# Side-chain swaps in a minibinder against the phosphatase KdsC

The binder covered a surface of KdsC made from two parts of the target chain. One was the N-terminus and first helix, rich in lysine and arginine. The other was a later stretch of loops and a short helix, where nonpolar side chains lay among charged ones and exposed backbone. The target was the 3-deoxy-D-manno-octulosonate 8-phosphate phosphatase of an unclassified gammaproteobacterium, and the 72-residue minibinder met it with two helices.

Target sequence: MALAKTIRRKAGQVRLAVFDVDGVMTDGTILLGDNGAEFKTFNVHDGLGLVMLQQAGIDVAIISSRNSRAVAKRMLDLGIKHVLQGITDKAQALTELMQKLGIEDKATAYVGDDLVDLPAMSRAGLAIAVASARPEVLARADWITTAPGGHGGVREVCEMLLEAQGKLAGRVKKYTG

Starting binder: MTEEEIKDAAENLKQNLARLVARIVAENGDGSGKFTPEQEAIIKAGAARLTKLRAERMNPEEREEFIRLLKQ

The two are predicted to dock like this:
């Protein structure tokens, strides 16, 4: 489906895309083992989407309330340099990240799924929710994915941003010839 | 705004609202089709916010058409 003009305009300005992890890059489940082992399931289609964003010159960051070695490992593998974990005030963390990068609110997208994301979503110029987000989060999003978190929602965001900037066809063409 | 752009804005709003409503129904699927006052407030707030966002660049004539399309 075609993007609305106002959403296309906002997405076209994005230079920083910031993602929550649990419930956005995952389905919100956490598998815990003995001795505190923690496992997360990441979607591989999301991974390529995040790589394509970075190759297109859009900075990618994550802001997570949890501390997880699995998250750190995944972000390292994807080349994501801005990994903020253990964050209790996501809006403050987002503000500090934007200041560090010299990127304005209007050039920032934030993708969330739960109540703790709402302050950061209000700060960002483009507030996005995955389809599986809490109703309160869906109600405050500018744009909502069709796919849930952990099941392609992040990939859908990546493609929407690339399409709005006229960069998706060129990225896809690198694979199809 | 062109008529096509107004239609696009209305369609985006409808899609976002449909996802919001579907999520609320999934959480409270008692089969009654009735929402609690809290659920109704969330839906109304979402509709109001999304309507405002889409309407920001519309003149009165465009807004009237936009509202008409939302009611279809």
């Amino acid at each position: 489906m075609a993007l609305a003009k106002t959403i296309r305009r906002k997405a076209g300005q994005v230079r920083l895309a910031v993602f929550d992890v649990d419930g956005v890059m995952t389905d919100g489940t956490i598998l815990l083992g003995d001795n505190g082992a923690e496992f997360k399931t990441f979607n591989v289609h999301d991974g390529l989407g995040l790589v394509m964003l970075q190759q297109a010159g859009i900075d990618v960051a994550i802001i997570s309330s949890r501390n997880s070695r699995a998250v750190a490992k995944r972000m390292l593998d994807l080349g994501i340099k801005h990994v903020l974990q253990g964050i209790t005030d996501k809006a403050q963390a987002l503000t500090e990240l934007m200041q560090k990068l010299g990127i304005e609110d209007k050039a920032t997208a934030y993708v969330g799924d739960d109540l703790v994301d709402l302050p950061a979503m209000s700060r960002a110029g483009l507030a996005i929710a995955v389809a599986s987000a809490r109703p309160e989060v869906l109600a405050r999003a500018d744009w909502i994915t069709t796919a849930p978190g952990g099941h392609g929602g992040v990939r859908e965001v990546c493609e929407m941003l690339l399409e709005a900037q006229g960069k998706l066809a060129g990225r896809v063409k690198k694979y199809t010839g | 705004m062109t008529e096509e752009e107004i239609k696009d804005a209305a369609e985006n709003l409808k899609q976002n609202l449909a996802r919001l409503v579907a999520r609320i129904v999934a959480e409270n699927g008692d089969g009654s089709g009735k929402f609690t006052p809290e659920q109704e407030a969330i839906i109304k707030a979402g509709a109001a916010r999304l309507t405002k966002l889409r309407a920001e660049r519309m003149n009165p004539e465009e807004r009237e058409e936009f509202i008409r399309l939302l009611k279809q």

All structures and changes in binding described here were computed, and none was measured. Each candidate was made from the best design so far and compared with it. Swaps always refer to the binder, and target residues are identified as such.

1. The first candidate combined E11→M, N12→W, I42→M and L53→F. In helix 1, E11 had grazed target M1 and N12 had rested on target A4. In helix 2, I42 had lain against target P135 and E136, and L53 against target D142. Predicted binding was weaker, and the candidate could not be placed reliably on the target. Added bulk may have crowded the interface, but no single swap could be blamed.

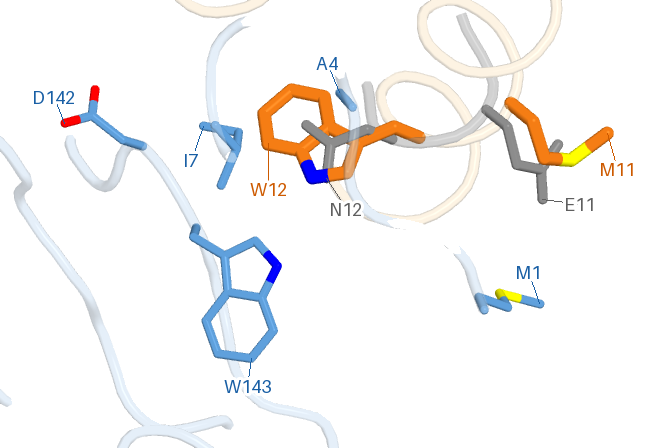
N12→W and E11→M laid onto the earlier pose near target M1, A4 and I7, with old side chains gray, new ones orange and target residues blue. Only one of the repeated predictions is pictured each time, with dashes for its possible hydrogen bonds; some don't hold up in repeat predictions, and the text doesn't count them.

2. The swap T51→N changed a helix 2 residue that had no lasting contact with the target. The predicted effect was negative, and the binding position became uncertain. The contacts did not explain this, although asparagine is generally a poor helix former and may have unsettled the binder itself.

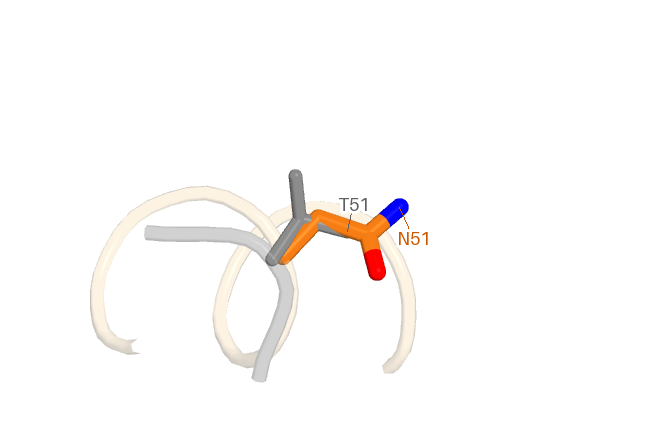
T51→N laid onto the earlier pose, with no target residue near enough to draw.

3. Next came E5→I, E11→Y, E27→W and I42→P. E5 had touched target K5, E11 had brushed target M1, and E27 had formed a salt bridge with target R134. Both E27 and I42 had met target P135, and I42 also target E136. The set was predicted to destabilize the complex, and no dependable arrangement emerged. Plausible causes included the loss of the salt bridge and the proline, which cannot donate the backbone hydrogen bond that a helix needs.

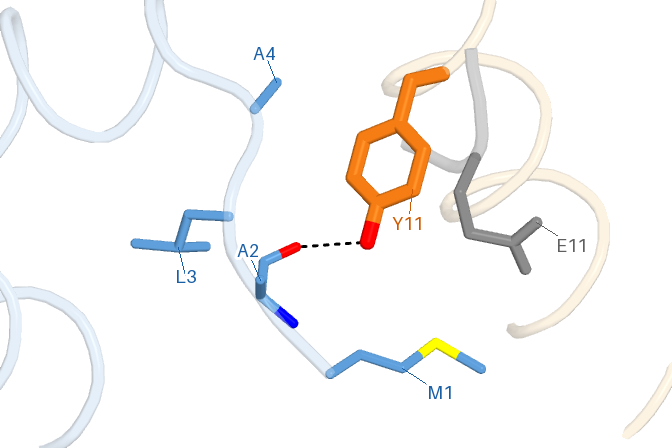
E11→Y beside target M1, A2, L3 and A4.

4. This candidate carried D8→Y, L20→G, R49→I and L53→K. D8 had only skimmed target A4, whereas L20 had covered target P135, L138 and A139. R49 had hydrogen-bonded to the backbone of target R140 and paired with target D142, which L53 also touched. The result was a poorer predicted binder whose placement was in doubt. Glycine cannot cover a nonpolar patch and isoleucine cannot form a salt bridge, so either loss could have contributed.

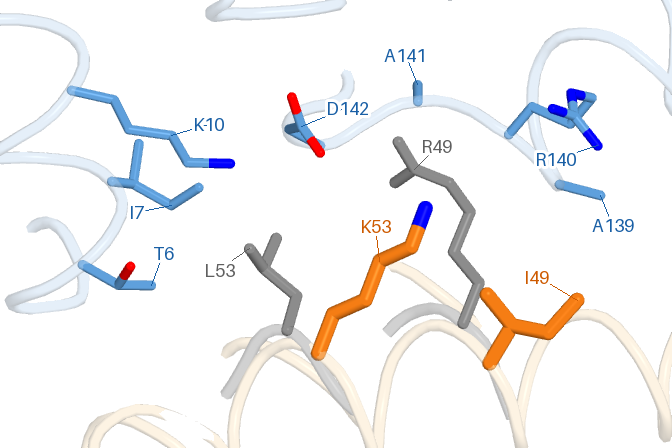
L53→K and R49→I laid onto the earlier pose, with target K10, R140 and D142 among the residues drawn.

5. R49→F was then tried alone, replacing the arginine that lay along target R140, bonded to its backbone and paired with target D142. The swap was predicted to diminish binding, again without a trustworthy model of the complex. The starting design therefore remained the best so far. Phenylalanine, like the isoleucine before it, offers neither charge nor side-chain hydrogen bonds, which suggested that this site needed the polar tip of arginine.

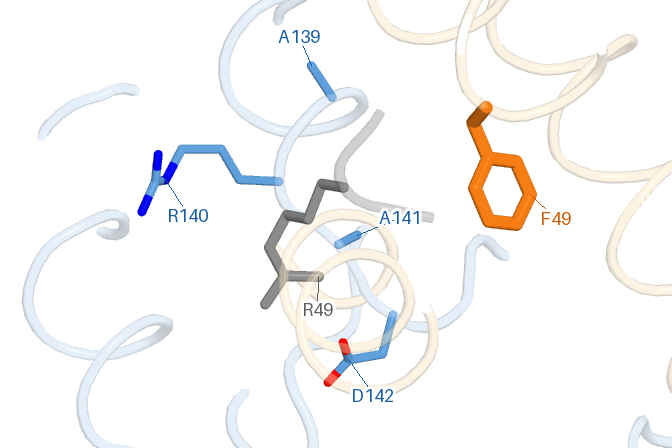
R49→F laid onto the earlier pose near target A139, R140, A141 and D142.

6. R23→W and E27→L altered neighboring turns of helix 1. R23 had hydrogen-bonded to the backbone of target S132 and A133 and leaned on target P135 and L138, though it sat near the like charge of target R134. E27 had paired with that arginine. Predicted binding was weaker, and the orientation of the binder was unresolved. Any relief from charge repulsion was probably outweighed by the loss of polar bonds.

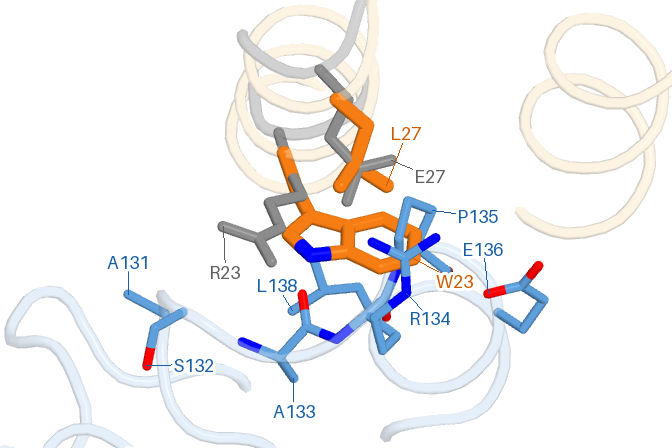
R23→W and E27→L laid onto the earlier pose beside target S132, A133, R134 and P135.

7. The single swap D8→N turned an acid into an amide at a helix 1 position that had made only glancing contact with target A4. Predicted binding was much stronger, and this became the best design so far. N8 settled against target A2, and binder M1 reached target K5. Binder N16 moved its hydrogen bond from the backbone of target D142 to that of target I144, while binder R19 gained one to target T146. The benefit may have come from a slight reseating of helix 1 more than from the new side chain's own contact.

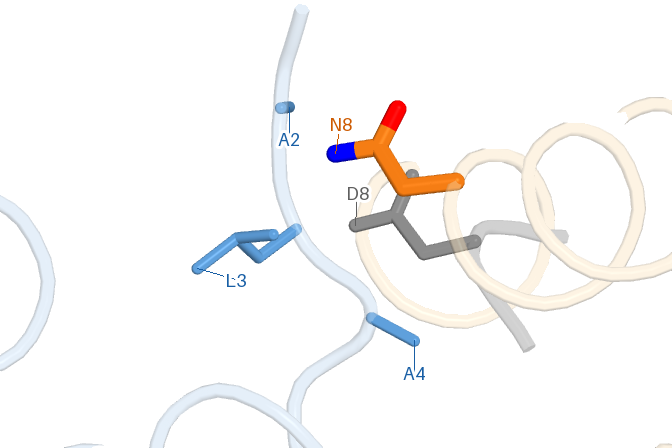
D8→N beside target A2, L3 and A4.

8. E27→W was paired with G46→F. E27 had held the salt bridge to target R134 and touched target P135, while G46, in helix 2, had just reached target A139. The predicted effect was strongly negative. The binder adopted a different pose, with F46 against target L138 and W27 finding no consistent partner. A ring in place of glycine may have forced the surfaces to rearrange, although the lost salt bridge could also have been responsible.

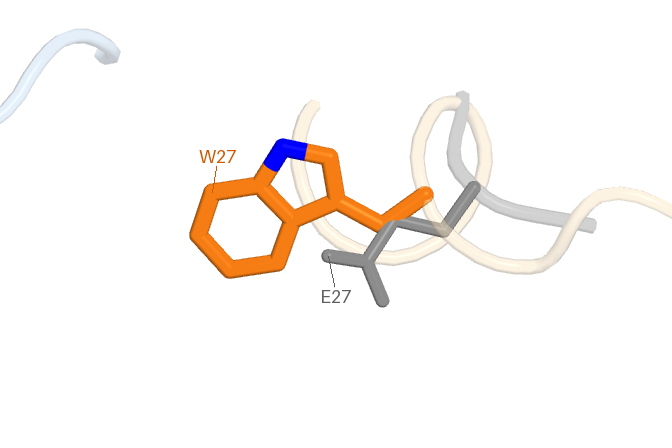
E27→W with the old binder laid onto the new pose, and no target residue near enough to draw.

9. R19→N and R23→M replaced two arginines of helix 1. R19 had run along target I144, T145 and T146, hydrogen-bonding to the I144 backbone and to T146. R23 had bonded to the backbone of target S132 and A133. This was a far poorer predicted binder, with no credible docked structure. Asparagine probably lacked the reach of arginine, and methionine could not donate its hydrogen bonds.

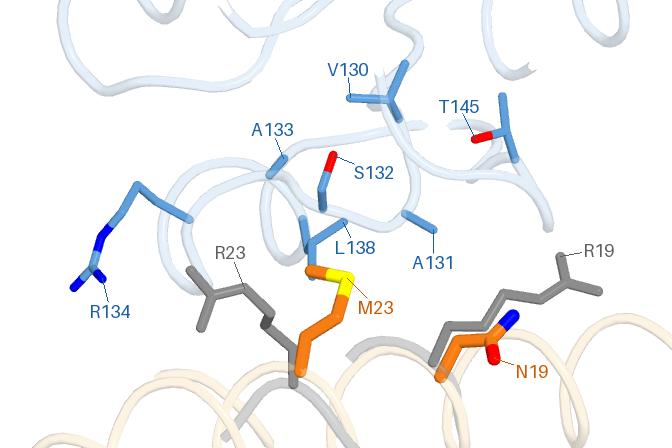
R23→M and R19→N laid onto the earlier pose near target S132, A133, R134 and T145.

10. R54→Y and R57→D changed the far end of helix 2. R54 had touched target I7 and bonded to the backbone of target D142, and R57 had lain against the similarly charged target R9. The pair was predicted to stabilize the complex and was carried forward. Y54 rested on target A4 and I7, while D57 formed a salt bridge with target R9 and a hydrogen bond with target T6. Binder E56 also paired with target K10, and binder N12 and R49 gained bonds to the target backbone, although binder L53 lost contact with target T6 and I7. Turning repulsion into attraction and covering nonpolar side chains with a ring both made chemical sense, but their contributions could not be separated.

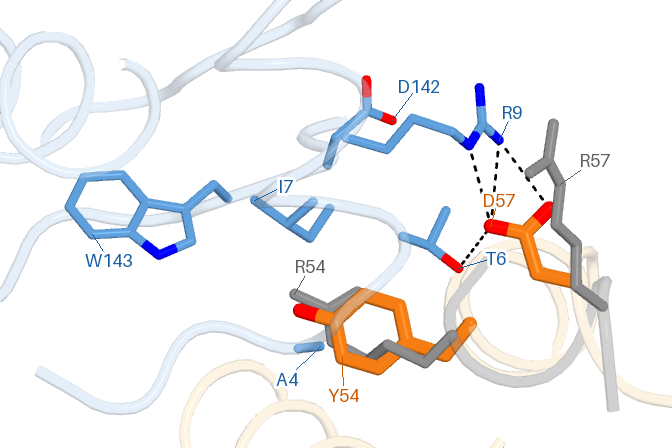
R54→Y and R57→D facing target A4, T6, I7 and R9.

11. The next candidate contained E3→K, V25→A, E56→A and D57→F. E3 and V25 had made no persistent target contacts. E56 had paired with target R9 and K10, and D57 with target R9, besides bonding to target T6. The swaps were predicted to diminish binding and were dropped. F57 still lay against target R9, but A56, K3 and A25 did not engage the target. Removing both acids from beside a basic helix was the likeliest cause.

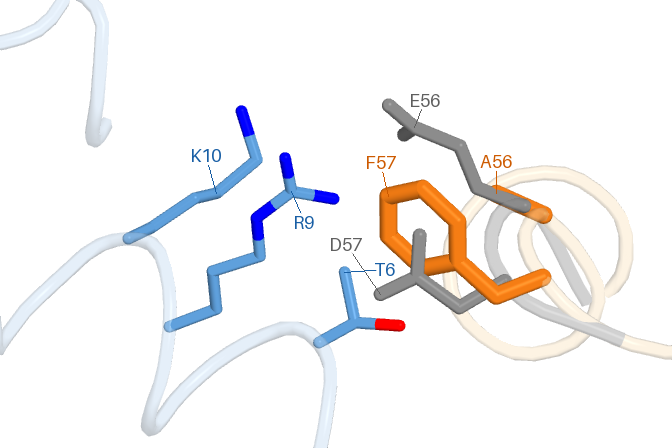
D57→F and E56→A near target T6, R9 and K10.

12. A9→L enlarged a helix 1 residue that had lightly touched target A4. Predicted binding was far weaker. L9 did make fuller contact with target A4, but binder N12 lost its own contact there. The salt bridge from binder E5 to target K5 also disappeared, as did the bond from binder R19 to the backbone of target I144. Leucine seemed to act as a wedge, gaining one contact at the expense of its neighbors.

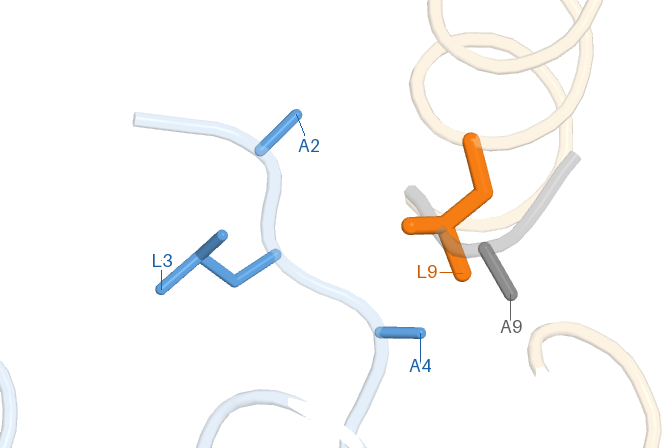
A9→L beside target A2, L3 and A4.

13. N8→D restored the original acid and came with N12→Q. N8 had by now only grazed target A2, whereas N12 had bonded to the A2 backbone and rested on target A4. Predicted binding was essentially unchanged, and the swaps were not kept. D8 likewise grazed target A2, while Q12 bonded to the backbone of target A4 instead. Either the longer amide compensated for the acid, or N8 mattered less in this design than when it was introduced.

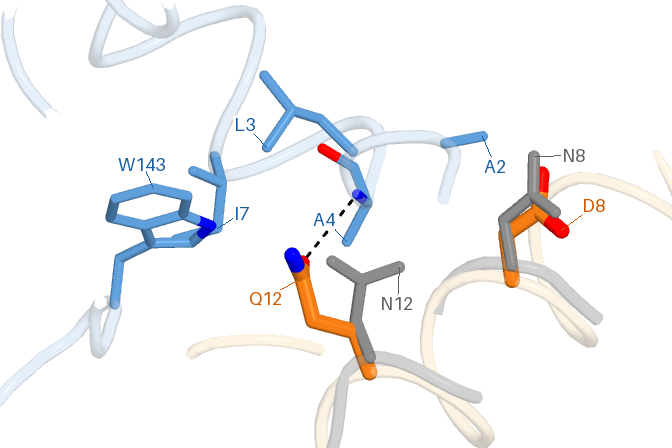
N12→Q and N8→D near target A2, L3, A4 and I7.

14. Q15→E, A26→E, L53→V and E56→D were made together. Q15 and A26 had no regular partners in the best design so far. L53 had lain against target K10 and D142, and E56 had paired with target R9 and K10. The combination was predicted to boost binding, and all four swaps were carried forward. E15 touched target M1, V53 made only faint contacts, and neither E26 nor D56 engaged the target steadily. Binder Y54 and D57 now leaned on target T6, and binder R19 bonded to the backbone of target T145. Shorter side chains may have let helix 2 sit closer, though no swap could be credited alone.

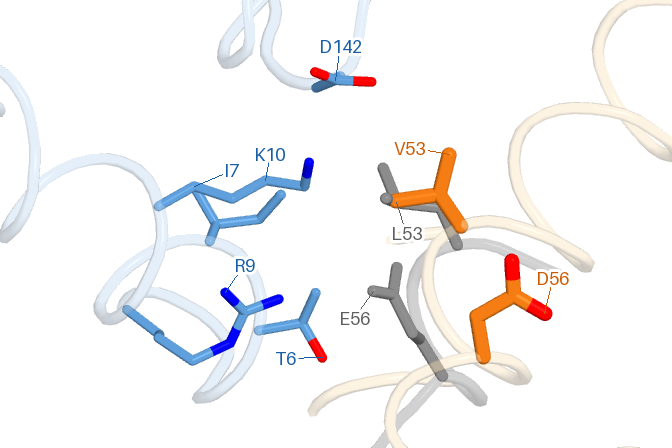
L53→V and E56→D near target T6, R9, K10 and D142.

15. G46→I, K52→E, V53→L and Y54→I all fell in helix 2. G46 had skimmed target A139, K52 had no stable partner, and V53 had brushed target T6, K10 and D142. Y54 had covered target A4, T6 and I7. The set was predicted to destabilize the complex greatly, leaving its geometry uncertain. Leucine had been tolerated at position 53 before, so suspicion fell more on the bulk at 46 or the missing ring at 54.

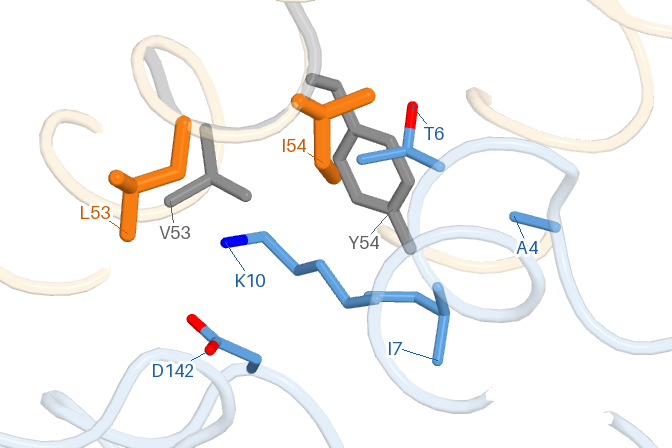
V53→L and Y54→I laid onto the earlier pose near target A4, T6, I7 and K10.

16. I42→V trimmed the helix 2 side chain that lay against target P135 and E136. The predicted effect was about neutral, and isoleucine was retained. V42 kept the same partners, suggesting that the extra carbon of isoleucine added little.

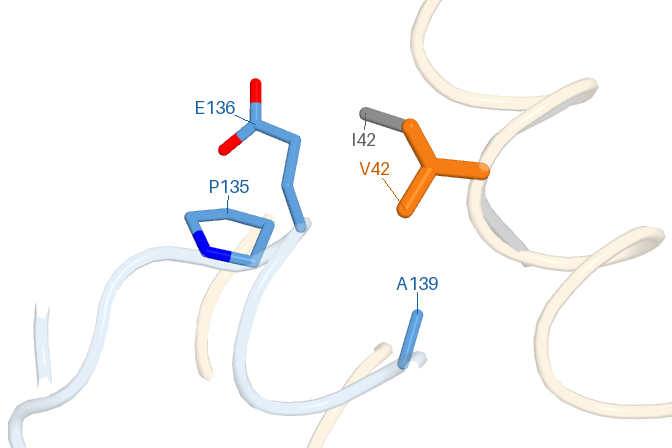
I42→V beside target P135, E136 and A139.

The best design overall was candidate 14, which carried D8→N, Q15→E, A26→E, L53→V, R54→Y, E56→D and R57→D. Its interface was modelled with confidence, and its predicted binding was much stronger than that of the starting design.

Final binder: MTEEEIKNAAENLKENLARLVARIVEENGDGSGKFTPEQEAIIKAGAARLTKVYADDMNPEEREEFIRLLKQ

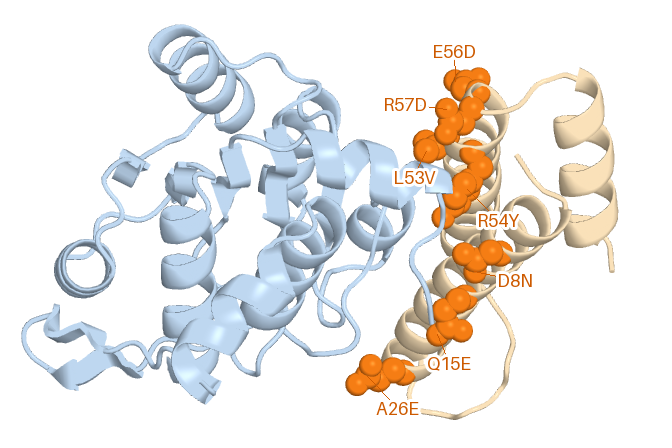
The whole final complex, with the target pale blue, the binder pale orange and side chains that differ from the start shown as orange spheres.

Along the later stretch of the target, the predictions favored a nonpolar center with a polar rim. Binder L20, I24 and I42 gathered around target P135, and valine served equally well at 42. Binder R19, R23 and R49 reached exposed target backbone, while R49 and E27 paired with target D142 and R134. Every candidate that replaced one of these charged residues fared worse, although only position 49 was tested alone.

At the target's N-terminal end, the predictions favored amides at binder positions 8 and 12 facing the backbone, with the advantage at 8 depending on context. They also favored tyrosine at 54 over target A4, T6 and I7 together with an acid at 57 opposite target R9. They argued against enlarging binder A9, against asparagine at 51 and, less directly, against bulk at 46. Above all, they disfavored trading the rim's hydrogen bonds and salt bridges for large hydrophobic side chains.